Scientist: The target is a helix-turn-helix protein from Burkholderiales: MTINSRSTSAGSQRARILEALALRPHTSYELRRLGCYQCPTRVLELRRMGYDIQTQRVSIWDTEGYRHHGIALYSLAEAHGQRTQ

The starting nanobody, numbered sequentially along the chain: DVQLVESGGGLVQPGGSLRLSCAASGRGSNFDASGWFRQAPGKAREFVVAISRNGITGDAVSLEGRFTISRDNAKNTVYLQINSLRPEDTAVYYCASINDKDWFRLVTGAYGDYWGQGTLVTVSS

Folding the sequences together gives this model.
């Protein structure tokens, strides 16, 4: 049973980011559409938890043809969800 | 049956220019977007530039506009013009294409539908 799939809590946002990045790299634009409204903050938290998230800046168009300048492209090298320090 | 074949790589001096080509052949080669990626020794593959079917372009910000993509639809060929070459531009350059209007899939590079074999660019004096 899936509960709170539309939740905006920090924990829910971090979980959605990890699920998305496990499949492929995602832009901040894409993650926002998945309910991750404060992606830079959530990514910082995940890095502190031990996840190796890399960032590249890209300028590219969206499906509507509008150009987005300098958006973040996040990728996950490896999942380390048990690390606490 | 789609094939992408890169050409134009080689040894060049710093400050030089180089034009890479990516010729597409086979059925289904009318792509929604095409792009160039590169991989330096010991590094992850990275996005360089891309162009949509409609001619809209995108690029990696760190490359400071030195890389220009263009397309010749009559020849079914995509080009990469590299100017002001630097030693850190040494890499294998890959052409990739996608039949999907989700432009973010192309930018990620990991999900391109078709890839070339790559062409080596070496920048040294």
């Amino acid at each position: 049973m899936t509960i709170n799939s539309r939740s905006t809590s920090a924990g829910s946002q971090r979980a959605r980011i990890l699920e998305a990045l496990a499949l492929r790299p995602h832009t901040s634009y894409e993650l926002r559409r998945l309910g991750c409204y404060q992606c830079p903050t959530r990514v910082l938290e995940l890095r502190r938890m031990g996840y190796d998230i890399q960032t590249q800046r890209v300028s590219i168009w969206d499906t509507e043809g509008y150009r987005h300048h300098g958006i973040a492209l996040y990728s996950l090298a490896e999942a380390h969800g048990q690390r606490t320090q | 049956d789609v094939q992408l074949v890169e050409s134009g790589g080689g040894l060049v001096q710093p400050g030089g220019s180089l034009r890479l080509s990516c010729a597409a052949s086979g059925r289904g080669s009318n792509f929604d977007a095409s792009g160039w990626f590169r991989q330096a020794p010991g590094k992850a593959r990275e996005f360089v530039v891309a162009i949509s079917r409609n001619g809209i372009t995108g690029d990696a910000v760190s490359l400071e506009g030195r890389f220009t993509i263009s397309r010749d639809n009559a020849k079914n060929t995509v080009y990469l013009q590299i100017n002001s070459l630097r030693p850190e531009d040494t890499a294998v350059y890959y052409c990739a294409s996608i039949n999907d209007k989700d432009w973010f899939r192309l930018v990620t590079g990991a999900y391109g539908d078709y890839w070339g074999q790559g062409t080596l660019v070496t920048v040294s004096s």

Structures and outcomes alike are computed, so every effect on binding is a prediction.

Does W103Y+T108G bring about stronger binding than the starting design?

Colleague: Yes, much stronger binding is predicted, and both substitutions stay. In CDR3, Y103 still packs against target W61, D62 and T63, but loses tryptophan's contact with I60 and hydrogen bond to W61's backbone. G108 only grazes target P25, where threonine packed. Binder D102 gains a salt bridge to target R33, and binder F104 reaches I71. Smaller residues may let the loop settle better, though neither substitution earns credit alone.

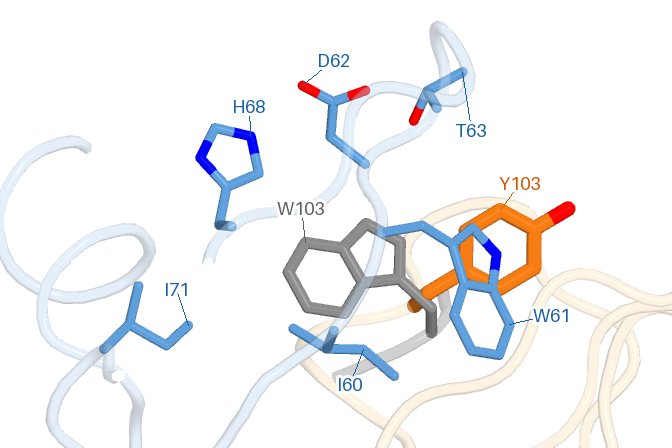
W103Y beside target I60, W61, D62 and T63, with the old side chain gray, the new one orange and target residues blue. The close-ups each come from a single predicted structure, whose polar contacts are dashed; the text goes by what most predictions agree on, which may be fewer bonds.

Scientist: Would I51M+S52G+Y103D+G108E make the binder better?

Colleague: Probably not; it looks far worse, with no reliable placement on the target. The substitutions remove CDR2's S52 side chain and CDR3's Y103 ring, both of which lay against target W61, and add two negative charges. Lost packing is a plausible cause, but the new contacts are unknown.

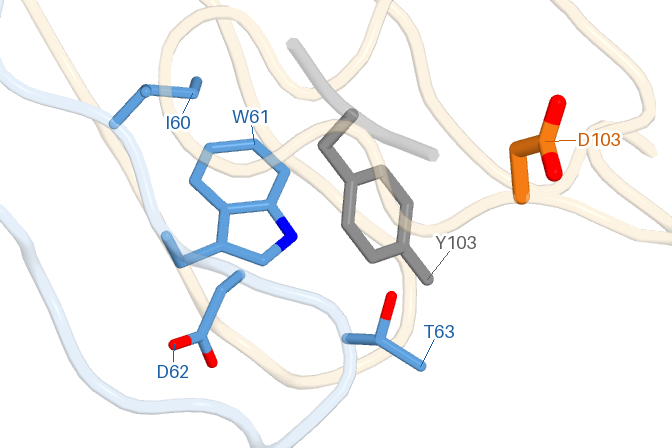
Y103D laid onto the earlier design's pose, near target I60, W61, D62 and T63.

Scientist: Would D59N help or hurt the interaction with the target?

Colleague: Help, by prediction, so it joins the best design so far. This CDR2 residue keeps its backbone hydrogen bond with target S59 but gives up a salt bridge to R67. The contacts don't explain the gain.

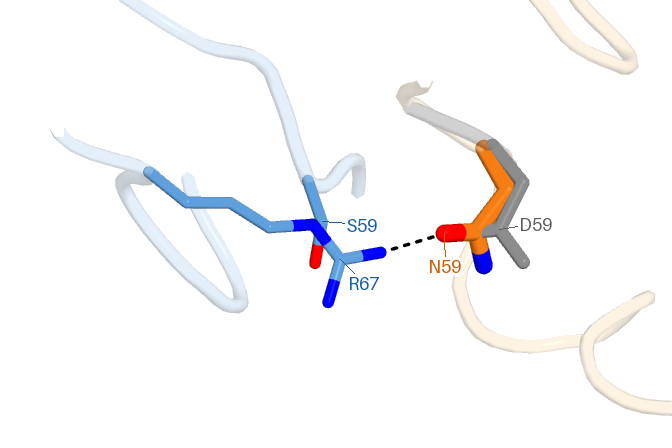
D59N with target S59 and R67.

Scientist: What is your verdict on I56D+F104Y: a help, a hindrance, or neither?

Colleague: A large predicted hindrance. In CDR2, D56 still meets target W61, but puts a charge against a ring that probably suits isoleucine better. In CDR3, Y104 keeps target Y29, E30, I60 and I71 while losing T27 and D62. Either substitution could contribute.

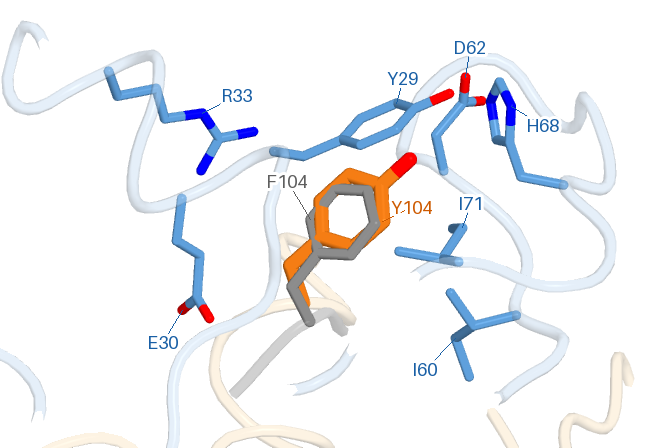
F104Y among target Y29, E30, I60, D62 and I71.

Scientist: Does N59D+Y103I+F104Y strengthen binding over the best design so far?

Colleague: No, modeled binding weakens. D59 keeps the backbone bond, I103 trades target W61, D62 and T63 for I60, and Y104 loses E30 and D62. Binder A50, S52 and I56 stop packing on target W61, while binder T57 gains a backbone bond with it. That exchange alone doesn't identify the cause.

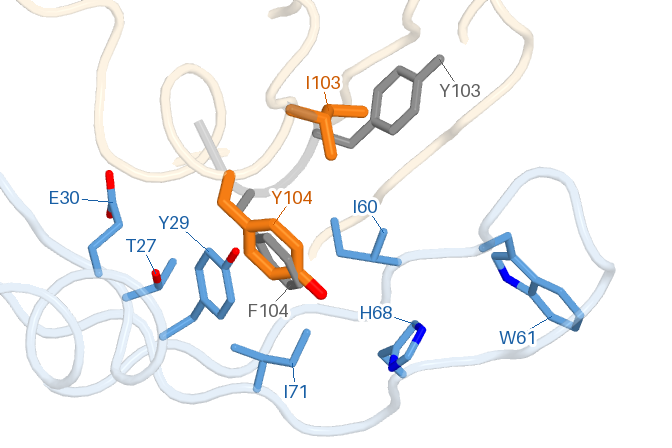
F104Y and Y103I near target T27, Y29, E30, I60 and W61.

Scientist: Would F104Y alone make the binder better?

Colleague: Probably not; it looks worse. Phenylalanine packs against target T27, Y29, E30, I60, D62 and I71, whereas tyrosine retains only I60. The added hydroxyl apparently fits poorly with the loop as it stands in this design.

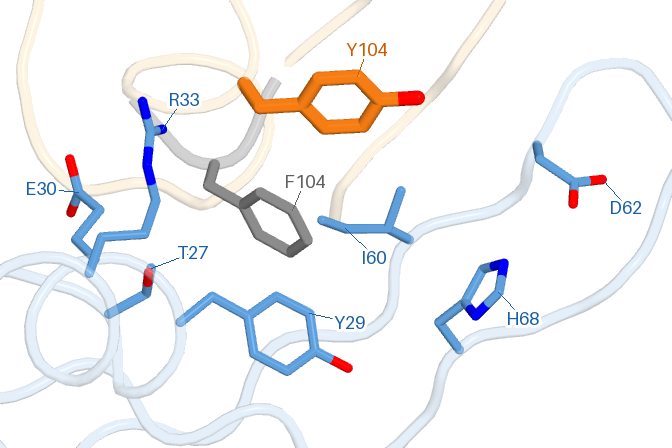
F104Y with target T27, Y29, E30, I60 and D62.

Scientist: Would N59D+Y103I+L106M help or hurt?

Colleague: Help, in the prediction, and all three carry forward. The binder shifts, again exchanging CDR2 packing on target W61 for T57's backbone bond. D59 keeps its bond, I103 rests on target I60, and binder R105 packs against R24. Position 106 in CDR3 has no lasting contact before or after. This resembles step five with F104 retained, which suggests phenylalanine matters, although M106 could act indirectly.

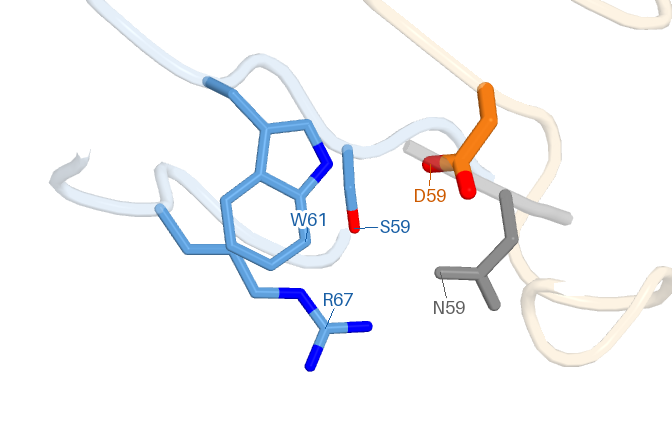
N59D beside target S59, W61 and R67.

Scientist: Is F104Y+R105N+V107A+Y111R a help, a hindrance, or neither?

Colleague: A major hindrance, as modeled. The pose moves and CDR3 loosens. Y104 keeps only target I60 and I71, N105 merely brushes R24, and A107 loses valine's light contacts. R111 gives up tyrosine's hold on target G81 and Q82. The combined loss of packing probably accounts for it.

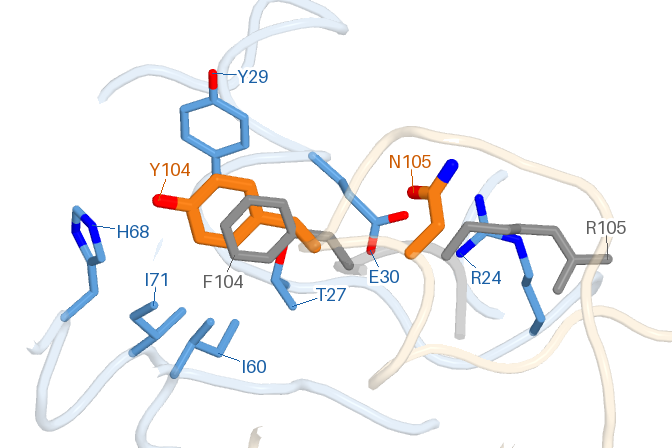
F104Y and R105N near target R24, T27, Y29, E30 and I60.

Scientist: Does G58M+F104L+R105G bring about stronger binding?

Colleague: No, predicted binding weakens sharply. M58 in CDR2 adds packing on target V58 and I60, but L104 only skims the patch that phenylalanine covered, and G105 leaves R24. Binder I103 and A110 lose their packing too. The CDR2 gain seemingly cannot offset the CDR3 losses.

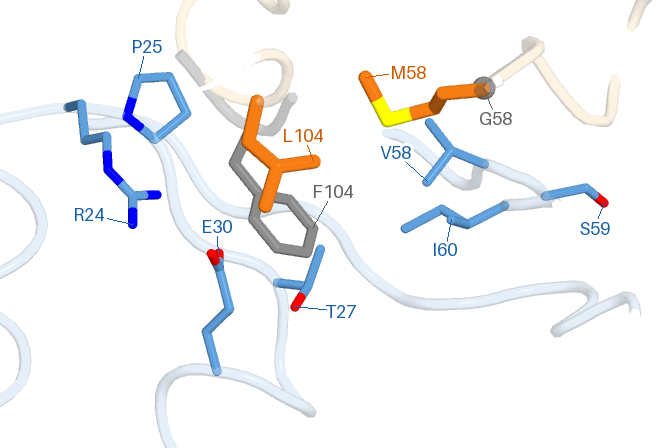
F104L and G58M, with the old binder laid onto the new pose, near target T27, E30, V58 and I60.

Scientist: Would T57S+F104P+G109T make the binder better?

Colleague: Probably not; it looks worse. Binder S57 preserves the backbone bond to target W61, and T109 in CDR3 only grazes L73. P104 has no stable contact, and proline also restricts the loop's backbone. In the shifted pose, binder F47, M106 and Y111 gain packing, apparently too little to replace what F104, I103 and A110 supplied.

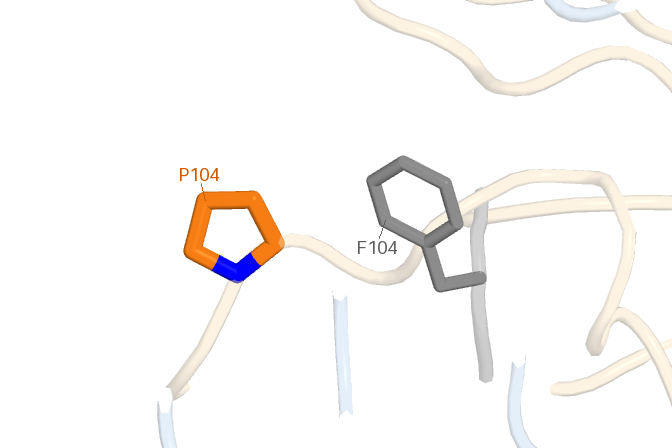
F104P, with the old binder laid onto the new pose and no target residue close enough to draw.

Scientist: Would Y111F help or hurt?

Colleague: Neither, really, in the prediction, so tyrosine stays. Dropping the hydroxyl removes a hydrogen bond to target G81's backbone, and the packing on G81 and Q82 goes too. Those contacts near the end of the target chain seem to be worth little.

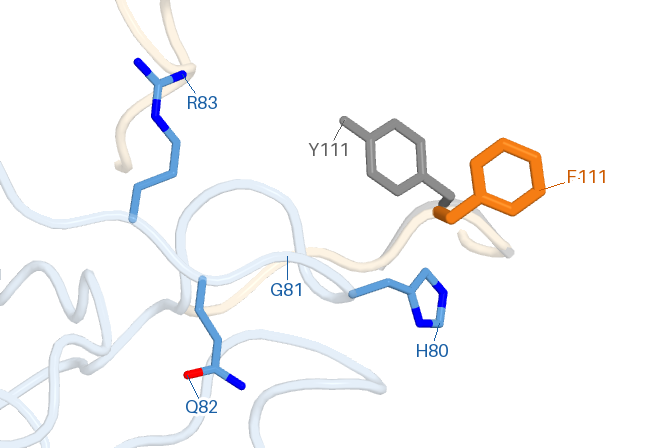
Y111F beside target H80, G81, Q82 and R83.

Scientist: Your verdict on D59G+F104L?

Colleague: A large predicted hindrance. G59 still bonds to target S59's backbone, though glycine may make the strand floppier. L104 keeps target T27, Y29 and E30 but loses I60 and I71. Leucine may be unable to span both surfaces as a flat ring does.

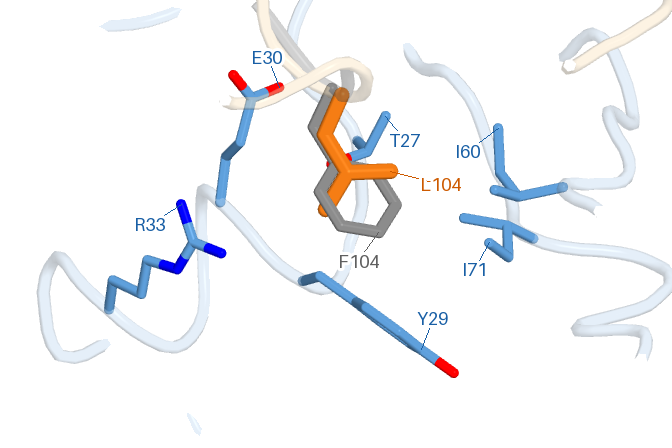
F104L among target T27, Y29, E30, I60 and I71.

Scientist: Does I56L+D59K+R105L+A110P strengthen binding?

Colleague: No, computed binding weakens. L56 packs more closely on target W61 and T63, and K59 keeps the backbone bond. But L105 and P110 in CDR3 both let go of target R24. Binder F104 trades target E30 for H68, and V107 gains L73. Losing the packing on R24 may matter more than relieving its repulsion with binder R105.

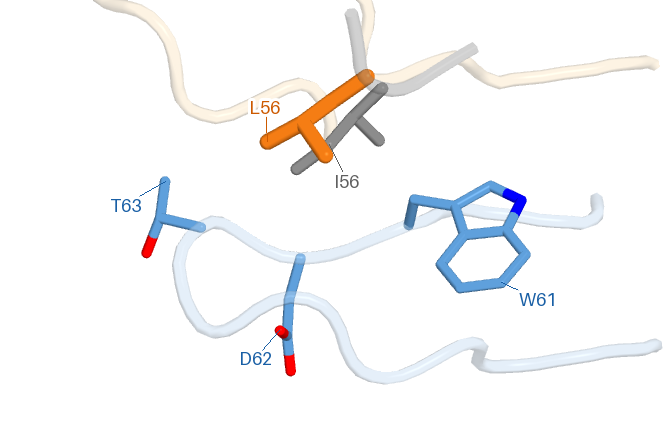
I56L, with the old binder laid onto the new pose, beside target W61, D62 and T63.

Scientist: Would I56M+F104Y+G109L+Y111K make the binder better?

Colleague: Probably, yes, and this becomes the best design so far. M56 packs on target D62 and T63, which isoleucine only brushed, and K111 exchanges the G81 and Q82 contacts for a salt bridge to E78. L109 just grazes target R24 and P25. Y104 holds target T27, Y29, E30 and I60, so tyrosine is tolerated here. The new packing and charge pair may outweigh binder A110 leaving R24 and D102 nearing the like-charged E30, but no substitution is isolated.

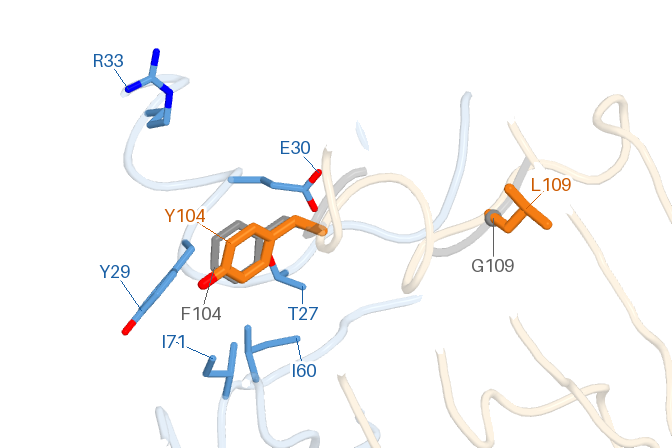
F104Y and G109L, with target T27, Y29, E30, I60 and I71.

Scientist: Would T57R help or hurt?

Colleague: Neither, really, as modeled, so threonine stays. The arginine keeps the backbone bond to target W61 and packs against that residue, as binder D59 now does too. The backbone seems to matter more here than the side chain.

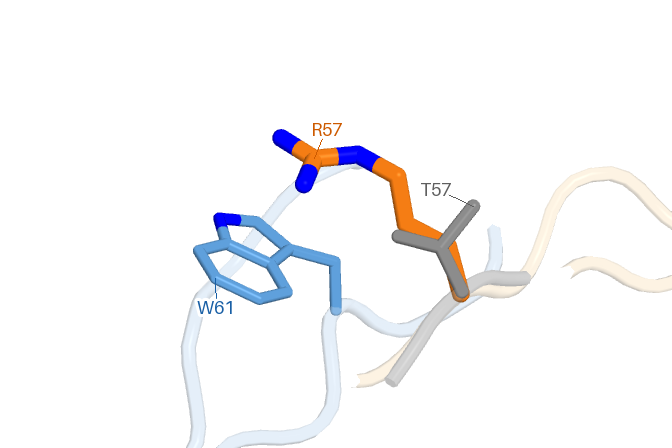
T57R against target W61.

Scientist: Is T57I+G58I+Y104F+R105W a help, a hindrance, or neither?

Colleague: Neither, by prediction, so none is kept. I57 adds packing on target W61, and I58 on V58 and I60. F104 trades target Y29 and E30 for L73, while W105 leaves R24, which forms a salt bridge with binder D102. Framework F47 loses its contacts with target Q56 and V58. Gains and losses appear to cancel.

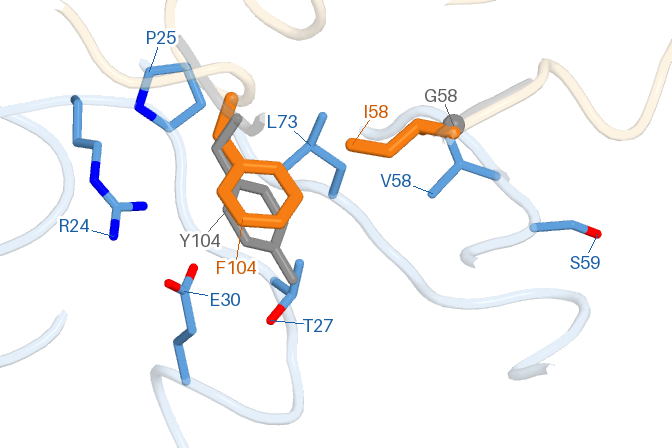
Y104F and G58I, with the old binder laid onto the new pose, near target T27, E30, V58 and L73.

Scientist: Which design is best overall?

Colleague: The one from step fourteen, which has a confidently modeled interface and is predicted to bind far better than the start: DVQLVESGGGLVQPGGSLRLSCAASGRGSNFDASGWFRQAPGKAREFVVAISRNGMTGDAVSLEGRFTISRDNAKNTVYLQINSLRPEDTAVYYCASINDKDIYRMVGLAKGDYWGQGTLVTVSS

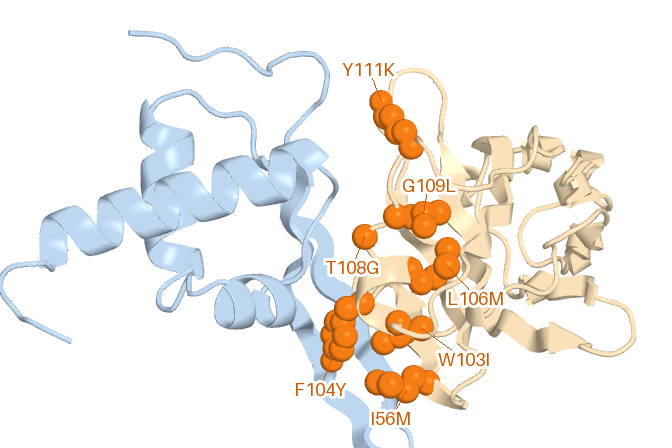
The final complex, with the target pale blue, the binder pale orange and side chains that differ from the start as orange spheres.

Scientist: What does this target want from a binder?

Colleague: The predictions favor backbone pairing along its strand: binder T57, D59 and V61 bond to target W61, S59 and R57, while framework F47 and CDR3's V107 pack on target V58. The bonds from binder 57 and 59 survive varied side chains.

They also favor an aromatic ring at binder 104, spanning target T27, Y29, E30 and I60. Phenylalanine is the safer choice, since tyrosine depends on its surroundings. Hydrophobic side chains suit binder 56 and 103. Glycine at 108 with a backbone bond to target R24, arginine at 105 packed on R24, and lysine at 111 facing E78 complete the best design, though their separate worth is unknown.

Avoid leucine or proline at binder 104, aspartate at 56 or 103, and changes that strip packing from CDR3. Each accompanies weaker predicted binding, always alongside other substitutions.